# Designing a minibinder against phosphopantetheine adenylyltransferase

The target was phosphopantetheine adenylyltransferase from Campylobacterales, an enzyme of coenzyme A biosynthesis. The binding site lay on helices and loops toward its C-terminus, where nonpolar and aromatic side chains mingled with charged ones, and took in an earlier loop as well.

Target sequence: MKKVVYSGTFDPMTRGHINIVERALEFFGSITIAVAESKEKKPMFSLQERVELSKISLSHLNNIEVKPFYGLLVEFLKENETKFIIRGLRNGVDFEYERDMHYANKSIFNNIETIYLNSKLGDSFVSSSVVRTILRYGGDVSHLVPKKVFENEIFQKRVLK

The starting binder was a helical protein of 63 residues: GEPPESQKIALEIFREGKEIILKSQKGLKGSKEEFIEENLELQKEDFTPDEFEYAKDQVLKEN

Predicted complex (target, then binder):
Amino acid sequence: MKKVVYSGTFDPMTRGHINIVERALEFFGSITIAVAESKEKKPMFSLQERVELSKISLSHLNNIEVKPFYGLLVEFLKENETKFIIRGLRNGVDFEYERDMHYANKSIFNNIETIYLNSKLGDSFVSSSVVRTILRYGGDVSHLVPKKVFENEIFQKRVLK
Amino acid sequence: GEPPESQKIALEIFREGKEIILKSQKGLKGSKEEFIEENLELQKEDFTPDEFEYAKDQVLKEN
Repeated sequence: MKKVVYSGTFDPMTRGHINIVERALEFFGSITIAVAESKEKKPMFSLQERVELSKISLSHLNNIEVKPFYGLLVEFLKENETKFIIRGLRNGVDFEYERDMHYANKSIFNNIETIYLNSKLGDSFVSSSVVRTILRYGGDVSHLVPKKVFENEIFQKRVLK
Repeated sequence: GEPPESQKIALEIFREGKEIILKSQKGLKGSKEEFIEENLELQKEDFTPDEFEYAKDQVLKEN
């Protein structure tokens, strides 16, 4: 079975992300979750916090590795000896392939193989940005993240009390 | 006639999303209307302009 990378900022990891990983494990022997140094100016969670929360989100799964990465996704792929990446597709315009050009330089590493998995209809609306927006408004996100994540002290520091 | 299938699918996603974010209302700071609108606007990047505008307009009418 082949090794694959699933990259993202994961600020935080959502039910949609978790579902993609669960389904991808049906086809791949192991999955490396590549938590990107945020390209956003002010992420809600630090890189180390996002790595930790992502490990907790996926703690029910085997053969998962969660690592931070800095710089180009193509360099991370080389370091992890794979050419395969997963992308989740939500409904609408396939804007994600253009965003991924920002992480991968196609002219330098044209051997990248991208595997697309469609998001479930019920997971399509709630992105990390939605979770962060609800948190900013003081809303209840307990139904949007795993119980272990919601109860974790890292996550709780962002819950308005 | 009927709206395109892609617009109907977008609307169903927005309806489910609105239900989900309304479950988050407990403890809200600020305007409920602004909260709903801001979460709908986050979807703009994931849909064509026609899908987004149709689904947003319909779900807001359904108050």

All structures and outcomes described here were computed, so they are model predictions of binding rather than measurements. Each design introduced changes into the baseline, the best binder up to that point, and was compared with it. The changes were carried forward only when a design became the new baseline.

## The helical face around target Phe125

The first design combined Leu40Asp with Phe47Trp and was predicted to weaken binding greatly. Binder Leu40, in helix 2, had rested against target Phe125, while Phe47, in the following loop, only grazed target Asn91 and Val93. The variant could not be placed reliably on the target, so its contacts were unknown. A carboxylate beside an aromatic face was a plausible liability, although the larger tryptophan could also have contributed.

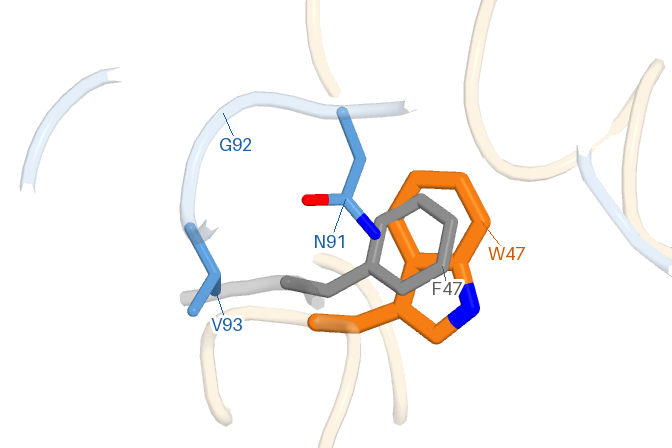
Phe47Trp near target Asn91, Gly92 and Val93, with the old side chain gray, the new one orange and target residues blue. Dashes in these pictures mark polar contacts in a single prediction; the text counts only contacts that most of the models share.

Ile13Met with Leu40Ile also underperformed badly in silico. Binder Ile13, in helix 1, had nestled against target Leu121, Ser124 and Phe125, sharing that ring with Leu40. Both replacements were hydrophobic, yet no dependable complex emerged, suggesting that side-chain shape mattered at one or both positions.

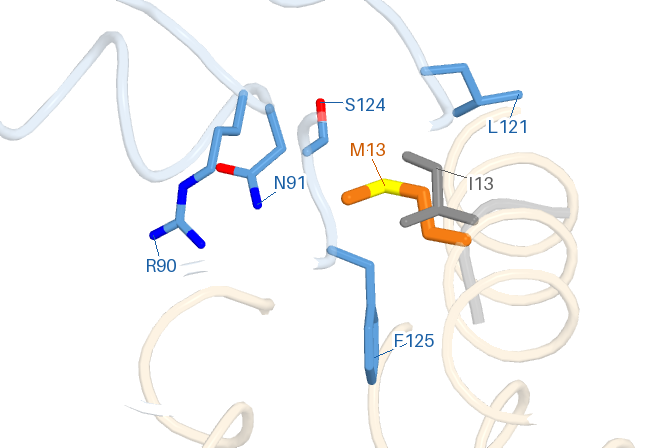
Ile13Met with target Leu121, Ser124 and Phe125.

Computed binding fell steeply with Ile13Val and Gly27Ala, and the binder's placement became uncertain. Valine shortened the side chain that had reached target Leu121, Ser124 and Phe125. Alanine restricted the backbone at a binder loop position that lightly touched target Tyr137 and Gly138. Either effect might have been responsible.

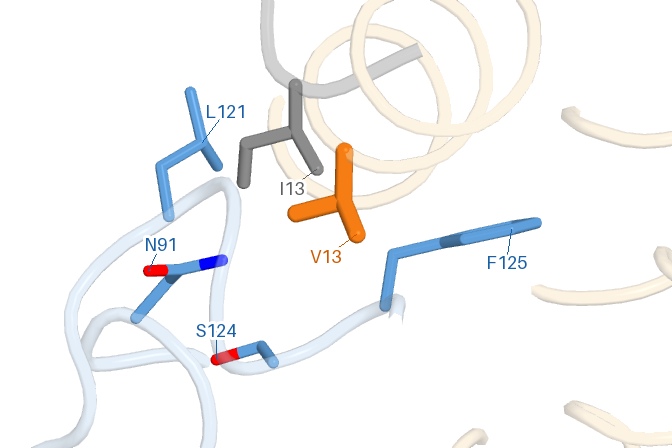
Ile13Val beside target Leu121, Ser124 and Phe125.

Gly17Phe, Glu34Arg and Glu45Leu together were predicted to be severely damaging. The original binder residues had made only glancing contact with target Phe125, Tyr137 and Val93, respectively. A phenyl ring may have found no room where glycine sat in helix 1, but helix 2 also lost two negative charges, and no trustworthy structure was available to separate these effects.

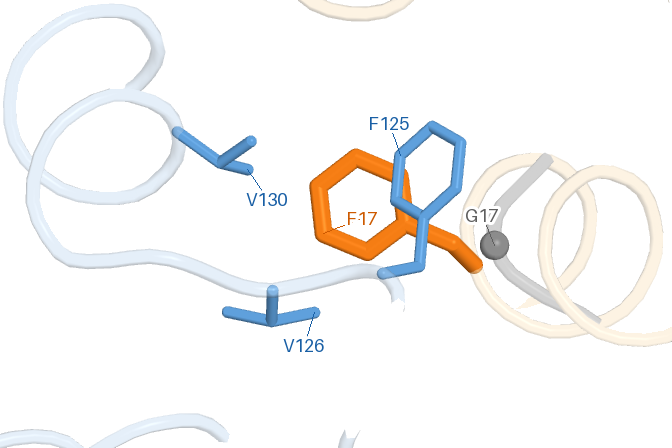
Gly17Phe, overlaid on the baseline pose, with target Phe125, Val126 and Val130.

## The helix ends and the connecting loop

Ile20Val with Asp46Thr was predicted to strengthen binding, and this design became the baseline. In helix 1, binder Ile20 had contacted target Val126 and formed a backbone hydrogen bond to His143; valine kept the first contact, lost the bond and reached Leu144. At the end of helix 2, threonine exchanged the aspartate's salt bridge with target Arg90 for a backbone hydrogen bond to Asn91. Binder Glu12 also settled against target Leu121. The salt bridge thus appeared dispensable, although neither change could be credited alone.

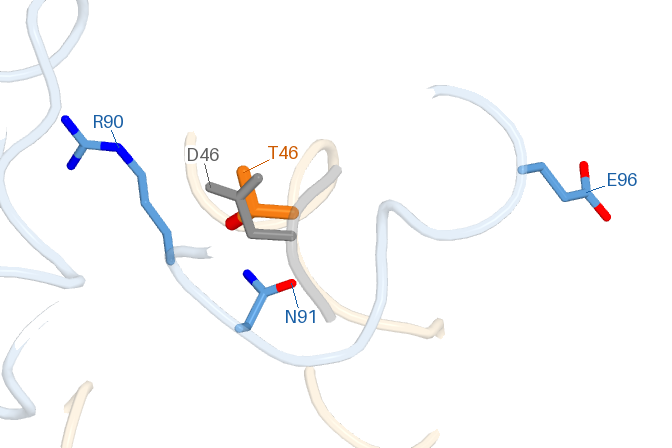
Asp46Thr with target Arg90, Asn91 and Glu96.

The pairing of Gly27Ala and Leu28Ala was expected to hurt. In the binder loop, Ala27 still skimmed target Tyr137 and Gly138, and Ala28 still lay against Tyr137, but binder Ser24 lost a hydrogen bond that it had made to target His143 in the baseline. A methyl group probably covered the tyrosine less well than leucine had, and losing glycine may have shifted the adjoining helix end.

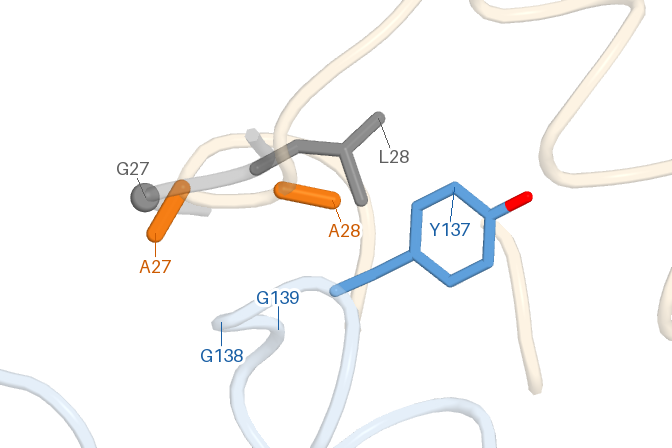
Leu28Ala and Gly27Ala beside target Tyr137, Gly138 and Gly139.

With Ser24Asp and Lys29Val, computed binding went down sharply and no reliable pose remained. Binder Ser24, late in helix 1, had fitted against target Ile134 while hydrogen-bonding to His143 and the Asp140 backbone. Binder Lys29 had joined target Tyr137 backbone to backbone and leaned on both that residue and Leu160. Aspartate may have fitted this close polar arrangement poorly, especially near another carboxylate, while valine lacked the reach of lysine.

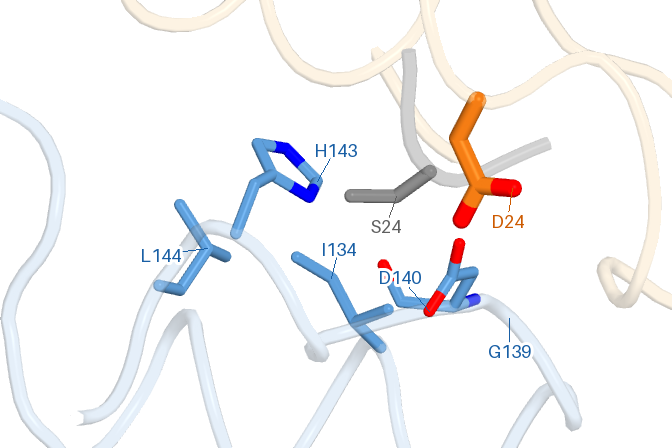
Ser24Asp, superimposed on the baseline pose, among target Ile134, Asp140 and His143.

A design carrying Ile9Lys, Gln43Leu and Thr46Leu was predicted to be highly damaging. Binder Ile9 had no persistent target contact, but Gln43, in helix 2, both lay against target Phe125 and hydrogen-bonded to its backbone. Leucine could not supply that bond. The bond from binder Thr46 to target Asn91 used the main chain and might in principle have survived, but the modelled complex was too uncertain to tell.

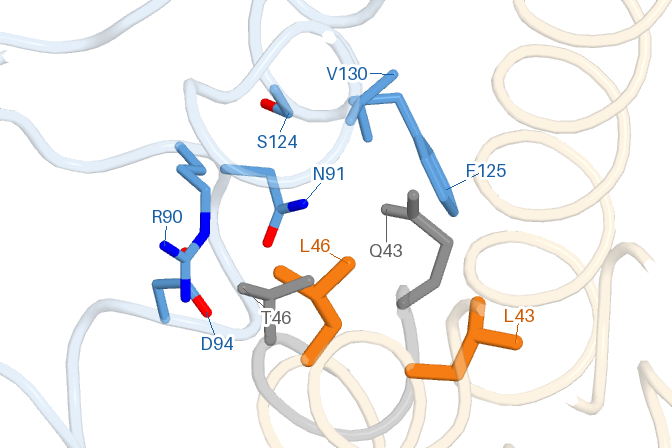
Thr46Leu and Gln43Leu with target Arg90, Asn91, Ser124 and Phe125.

Leu28Lys and Lys29Arg were expected to hurt considerably, and the pair gave no credible binding arrangement. Both binder loop residues had pressed on target Tyr137, with Lys29 also touching Leu160. The changes added positive charge near target Arg136 and replaced a compact nonpolar group, either of which could have disturbed the loop's fit.

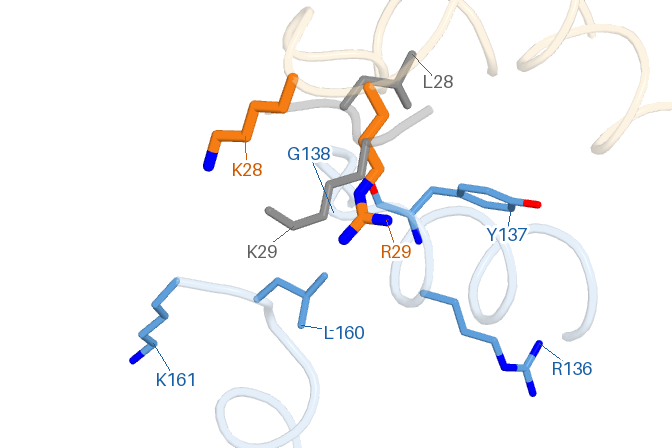
Lys29Arg and Leu28Lys near target Arg136, Tyr137 and Leu160.

## Helix 1 and its neighbours

Phe14Ala with Ser24Ala was predicted to weaken binding markedly. The first change removed a binder ring that had rested on target Phe125, and the second removed the hydroxyl available to target Asp140 and His143. The binder could no longer be positioned with confidence, which was consistent with a need for either the aromatic packing or the polar anchor.

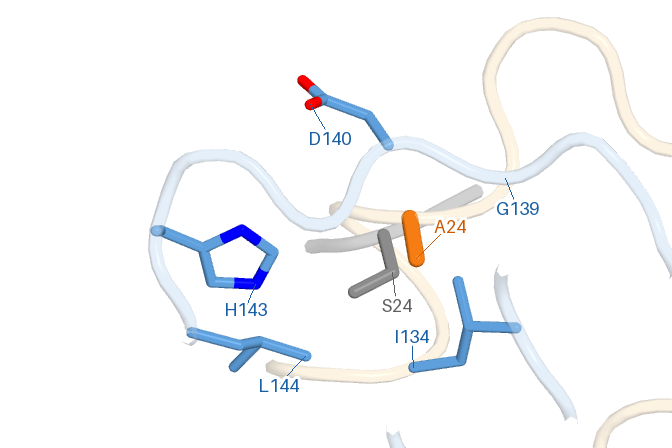
Ser24Ala with target Ile134, Asp140 and His143.

Ile13Leu combined with Lys29Gln underperformed by a wide margin in silico, again without a dependable pose. Leucine preserved the volume of binder Ile13 but moved its branch, and glutamine shortened and neutralized the loop residue beside target Tyr137 and Leu160. Methionine, valine and leucine at position 13 had now all accompanied large predicted losses. This hinted that isoleucine's shape suited the surface by target Phe125, although each had been paired with another change.

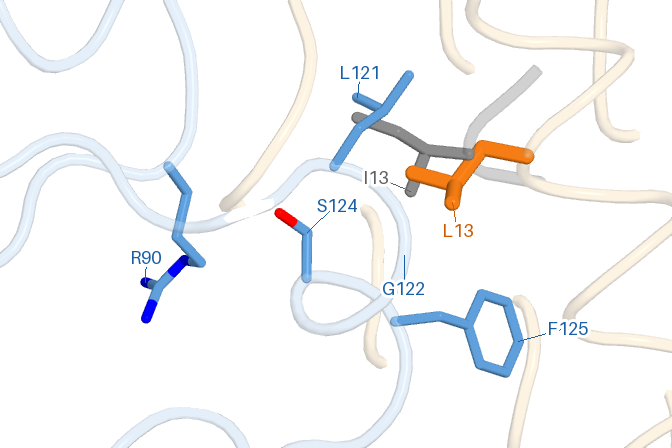
Ile13Leu against target Leu121, Ser124 and Phe125.

Ile9Leu and Val20Ile were predicted to be tolerated, leaving computed binding about level and the baseline unchanged. Binder Leu9 reached target Leu121, whereas Ile9 had made no lasting contact. Binder Ile20 retained target Val126 and regained the backbone bond to His143, but gave up Leu144. The added nonpolar contact at the start of the helix therefore came with no evident net benefit.

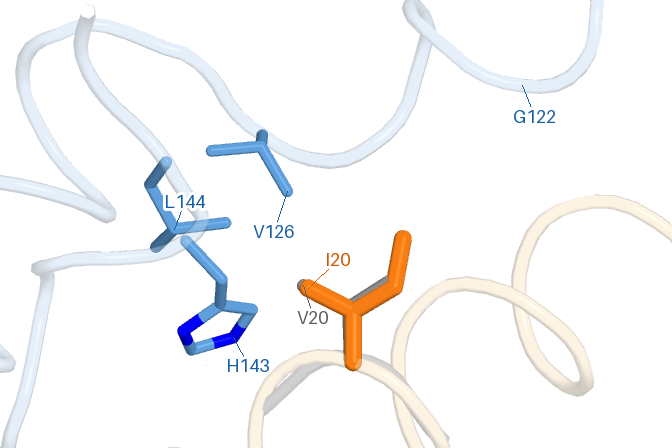
Val20Ile among target Val126, His143 and Leu144.

Computed binding dropped heavily for Lys23His with Thr46Leu, and the complex was poorly defined. Binder Lys23 had laid its flexible chain against target His143, which a shorter, rigid ring might not reproduce. Leucine at binder position 46 had now appeared in two strongly unfavorable designs, suggesting, without proving, that it suited the polar surroundings of target Arg90 and Asn91 poorly.

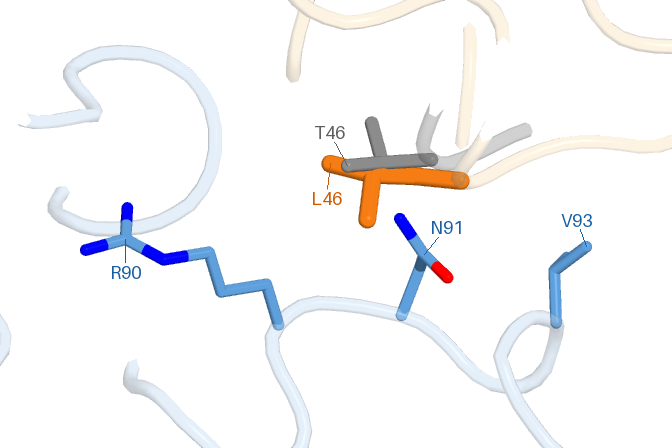
Thr46Leu, laid over the baseline pose, with target Arg90, Asn91 and Val93.

The changes Glu16Ile and Ile21Val were predicted to weaken binding. Both helix 1 positions kept their partners, with binder residue 16 against target Leu121 and Gly122 and residue 21 against Phe125. The contacts did not explain the decline, although valine offered less surface to the ring and both new residues are poorer helix formers than those they replaced.

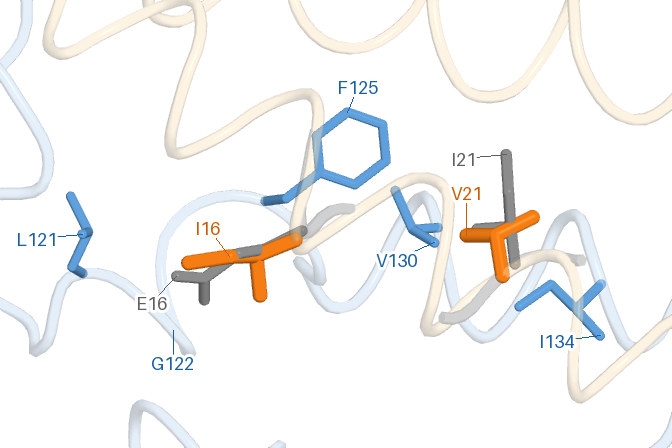
Glu16Ile and Ile21Val with target Leu121, Gly122 and Phe125.

Ile9Pro with Gln43Met was expected to hurt greatly, and no convincing pose was found. Binder position 9 had no stable target partner, but proline there could have distorted helix 1. Methionine, like leucine before it, lacked the amide with which binder Gln43 had bonded to the target Phe125 backbone. Both results fitted a need for that bond, though neither isolated it.

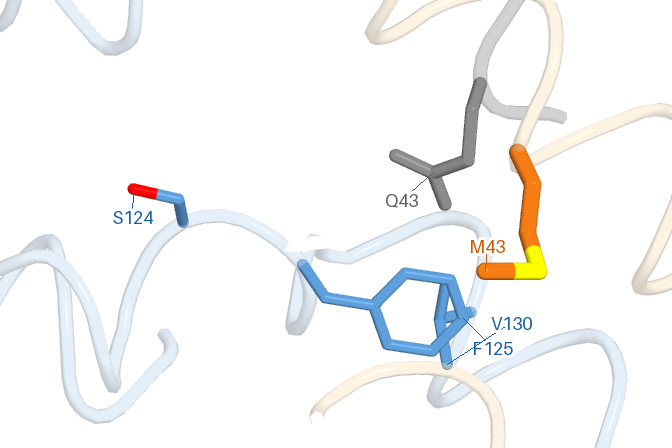
Gln43Met beside target Ser124, Phe125 and Val130.

## The surface around target Val130, Ile134 and His143

Val20Met and Asn39Ile outperformed the baseline in silico and were carried forward. Binder Met20 left target Val126, kept Leu144, and engaged His143 through both packing and a backbone hydrogen bond. In helix 2, binder Asn39 had only brushed target Phe125, Val130, Thr133 and Ile134, whereas isoleucine sat firmly against the first three. Packing of binder Glu38 on target Tyr137 and of binder Leu40 on target Phe125 was lost. Replacing an amide with a hydrocarbon on this largely nonpolar patch plausibly helped, although methionine may have shared in the gain.

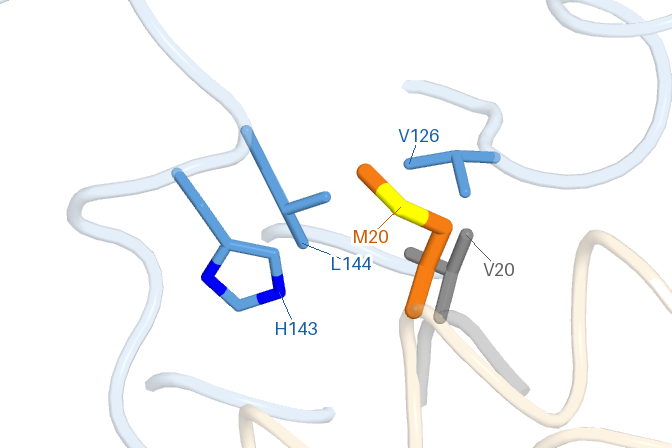
Val20Met with target Val126, His143 and Leu144.

Glu5Pro, Lys8Arg and Met20Ile were together predicted to be advantageous, and they formed the new baseline. Binder Ile20 preserved methionine's interactions with target His143 and Leu144 and added contact with Phe125. Binder Glu38 returned to rest on target Tyr137, while hydrogen bonds from binder Ser24 to the target Asp140 backbone and from binder Thr46 to target Arg90 disappeared. Positions 5 and 8 had no consistent target contact before or after, so any contribution was probably indirect, perhaps through proline stiffening the start of helix 1.

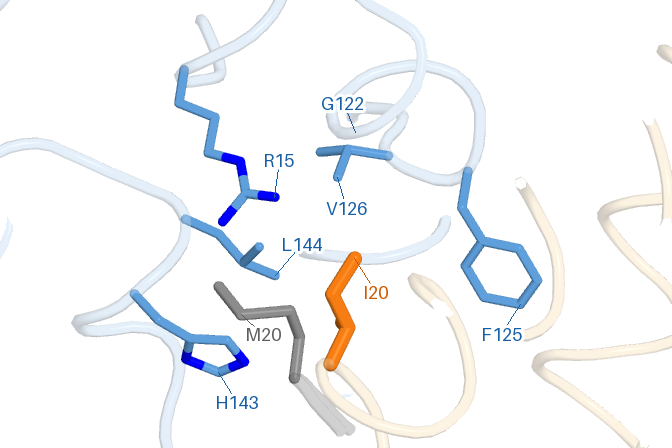
Met20Ile among target Phe125, Val126, His143 and Leu144.

Ser24Phe, Ser31Ile and Glu45Ile were predicted to be very damaging, leaving the binder without a reliable placement. Binder Ser31 and Glu45 had been marginal to the interface, near target Tyr137 and Val93, whereas Ser24 sat closely among target Ile134, Asp140 and His143. Aspartate, alanine and phenylalanine at position 24 had each accompanied a large predicted loss, pointing to a preference for a small, uncharged hydroxyl side chain, though none was tried alone.

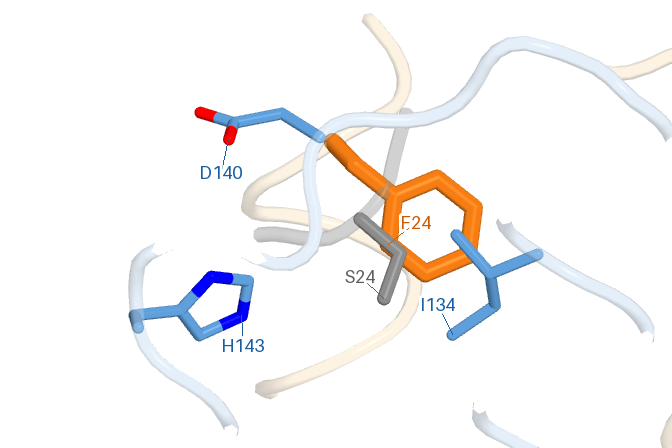
Ser24Phe with target Ile134, Asp140 and His143.

## What the target favored

The best design overall came from the Glu5Pro, Lys8Arg and Met20Ile step. It had a confidently modelled interface and far outperformed the starting binder in silico. Position 20 had returned to isoleucine, so its net changes were Glu5Pro, Lys8Arg, Asn39Ile and Asp46Thr.

Final sequence: GEPPPSQRIALEIFREGKEIILKSQKGLKGSKEEFIEEILELQKETFTPDEFEYAKDQVLKEN

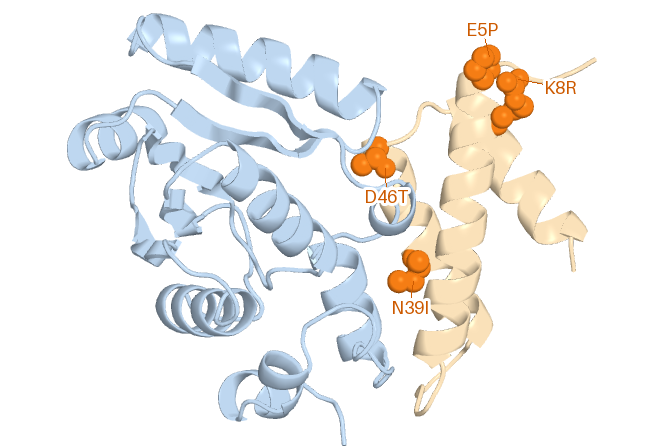
The final complex, with the target pale blue, the binder pale orange and side chains that differ from the start shown as orange spheres.

The predictions favored a closely fitted hydrophobic face around target Phe125, supplied by binder Ile13, Phe14, Ile20, Ile21 and Ile39. Binder Leu42 and Phe35 extended it across target Val130 and Ile134. Position 20 accommodated valine, methionine or isoleucine, while position 13 appeared far more particular about shape.

Around this face, the predictions favored specific polar anchors: binder Gln43 at the target Phe125 backbone, a small Ser24 by target Asp140 and His143, and Thr46 by target Asn91. Target Tyr137 was held by binder Leu28, the Lys29 backbone and Glu38, whose carboxylate also paired with target Arg136.

Because changes always came in combination, the warnings remained inferences. The predictions argued against added bulk at binder positions 17 and 24, leucine at 46, nonpolar replacements for Gln43, reshaping the loop at 27 to 29, and shrinking or charging the side chains that covered target Phe125.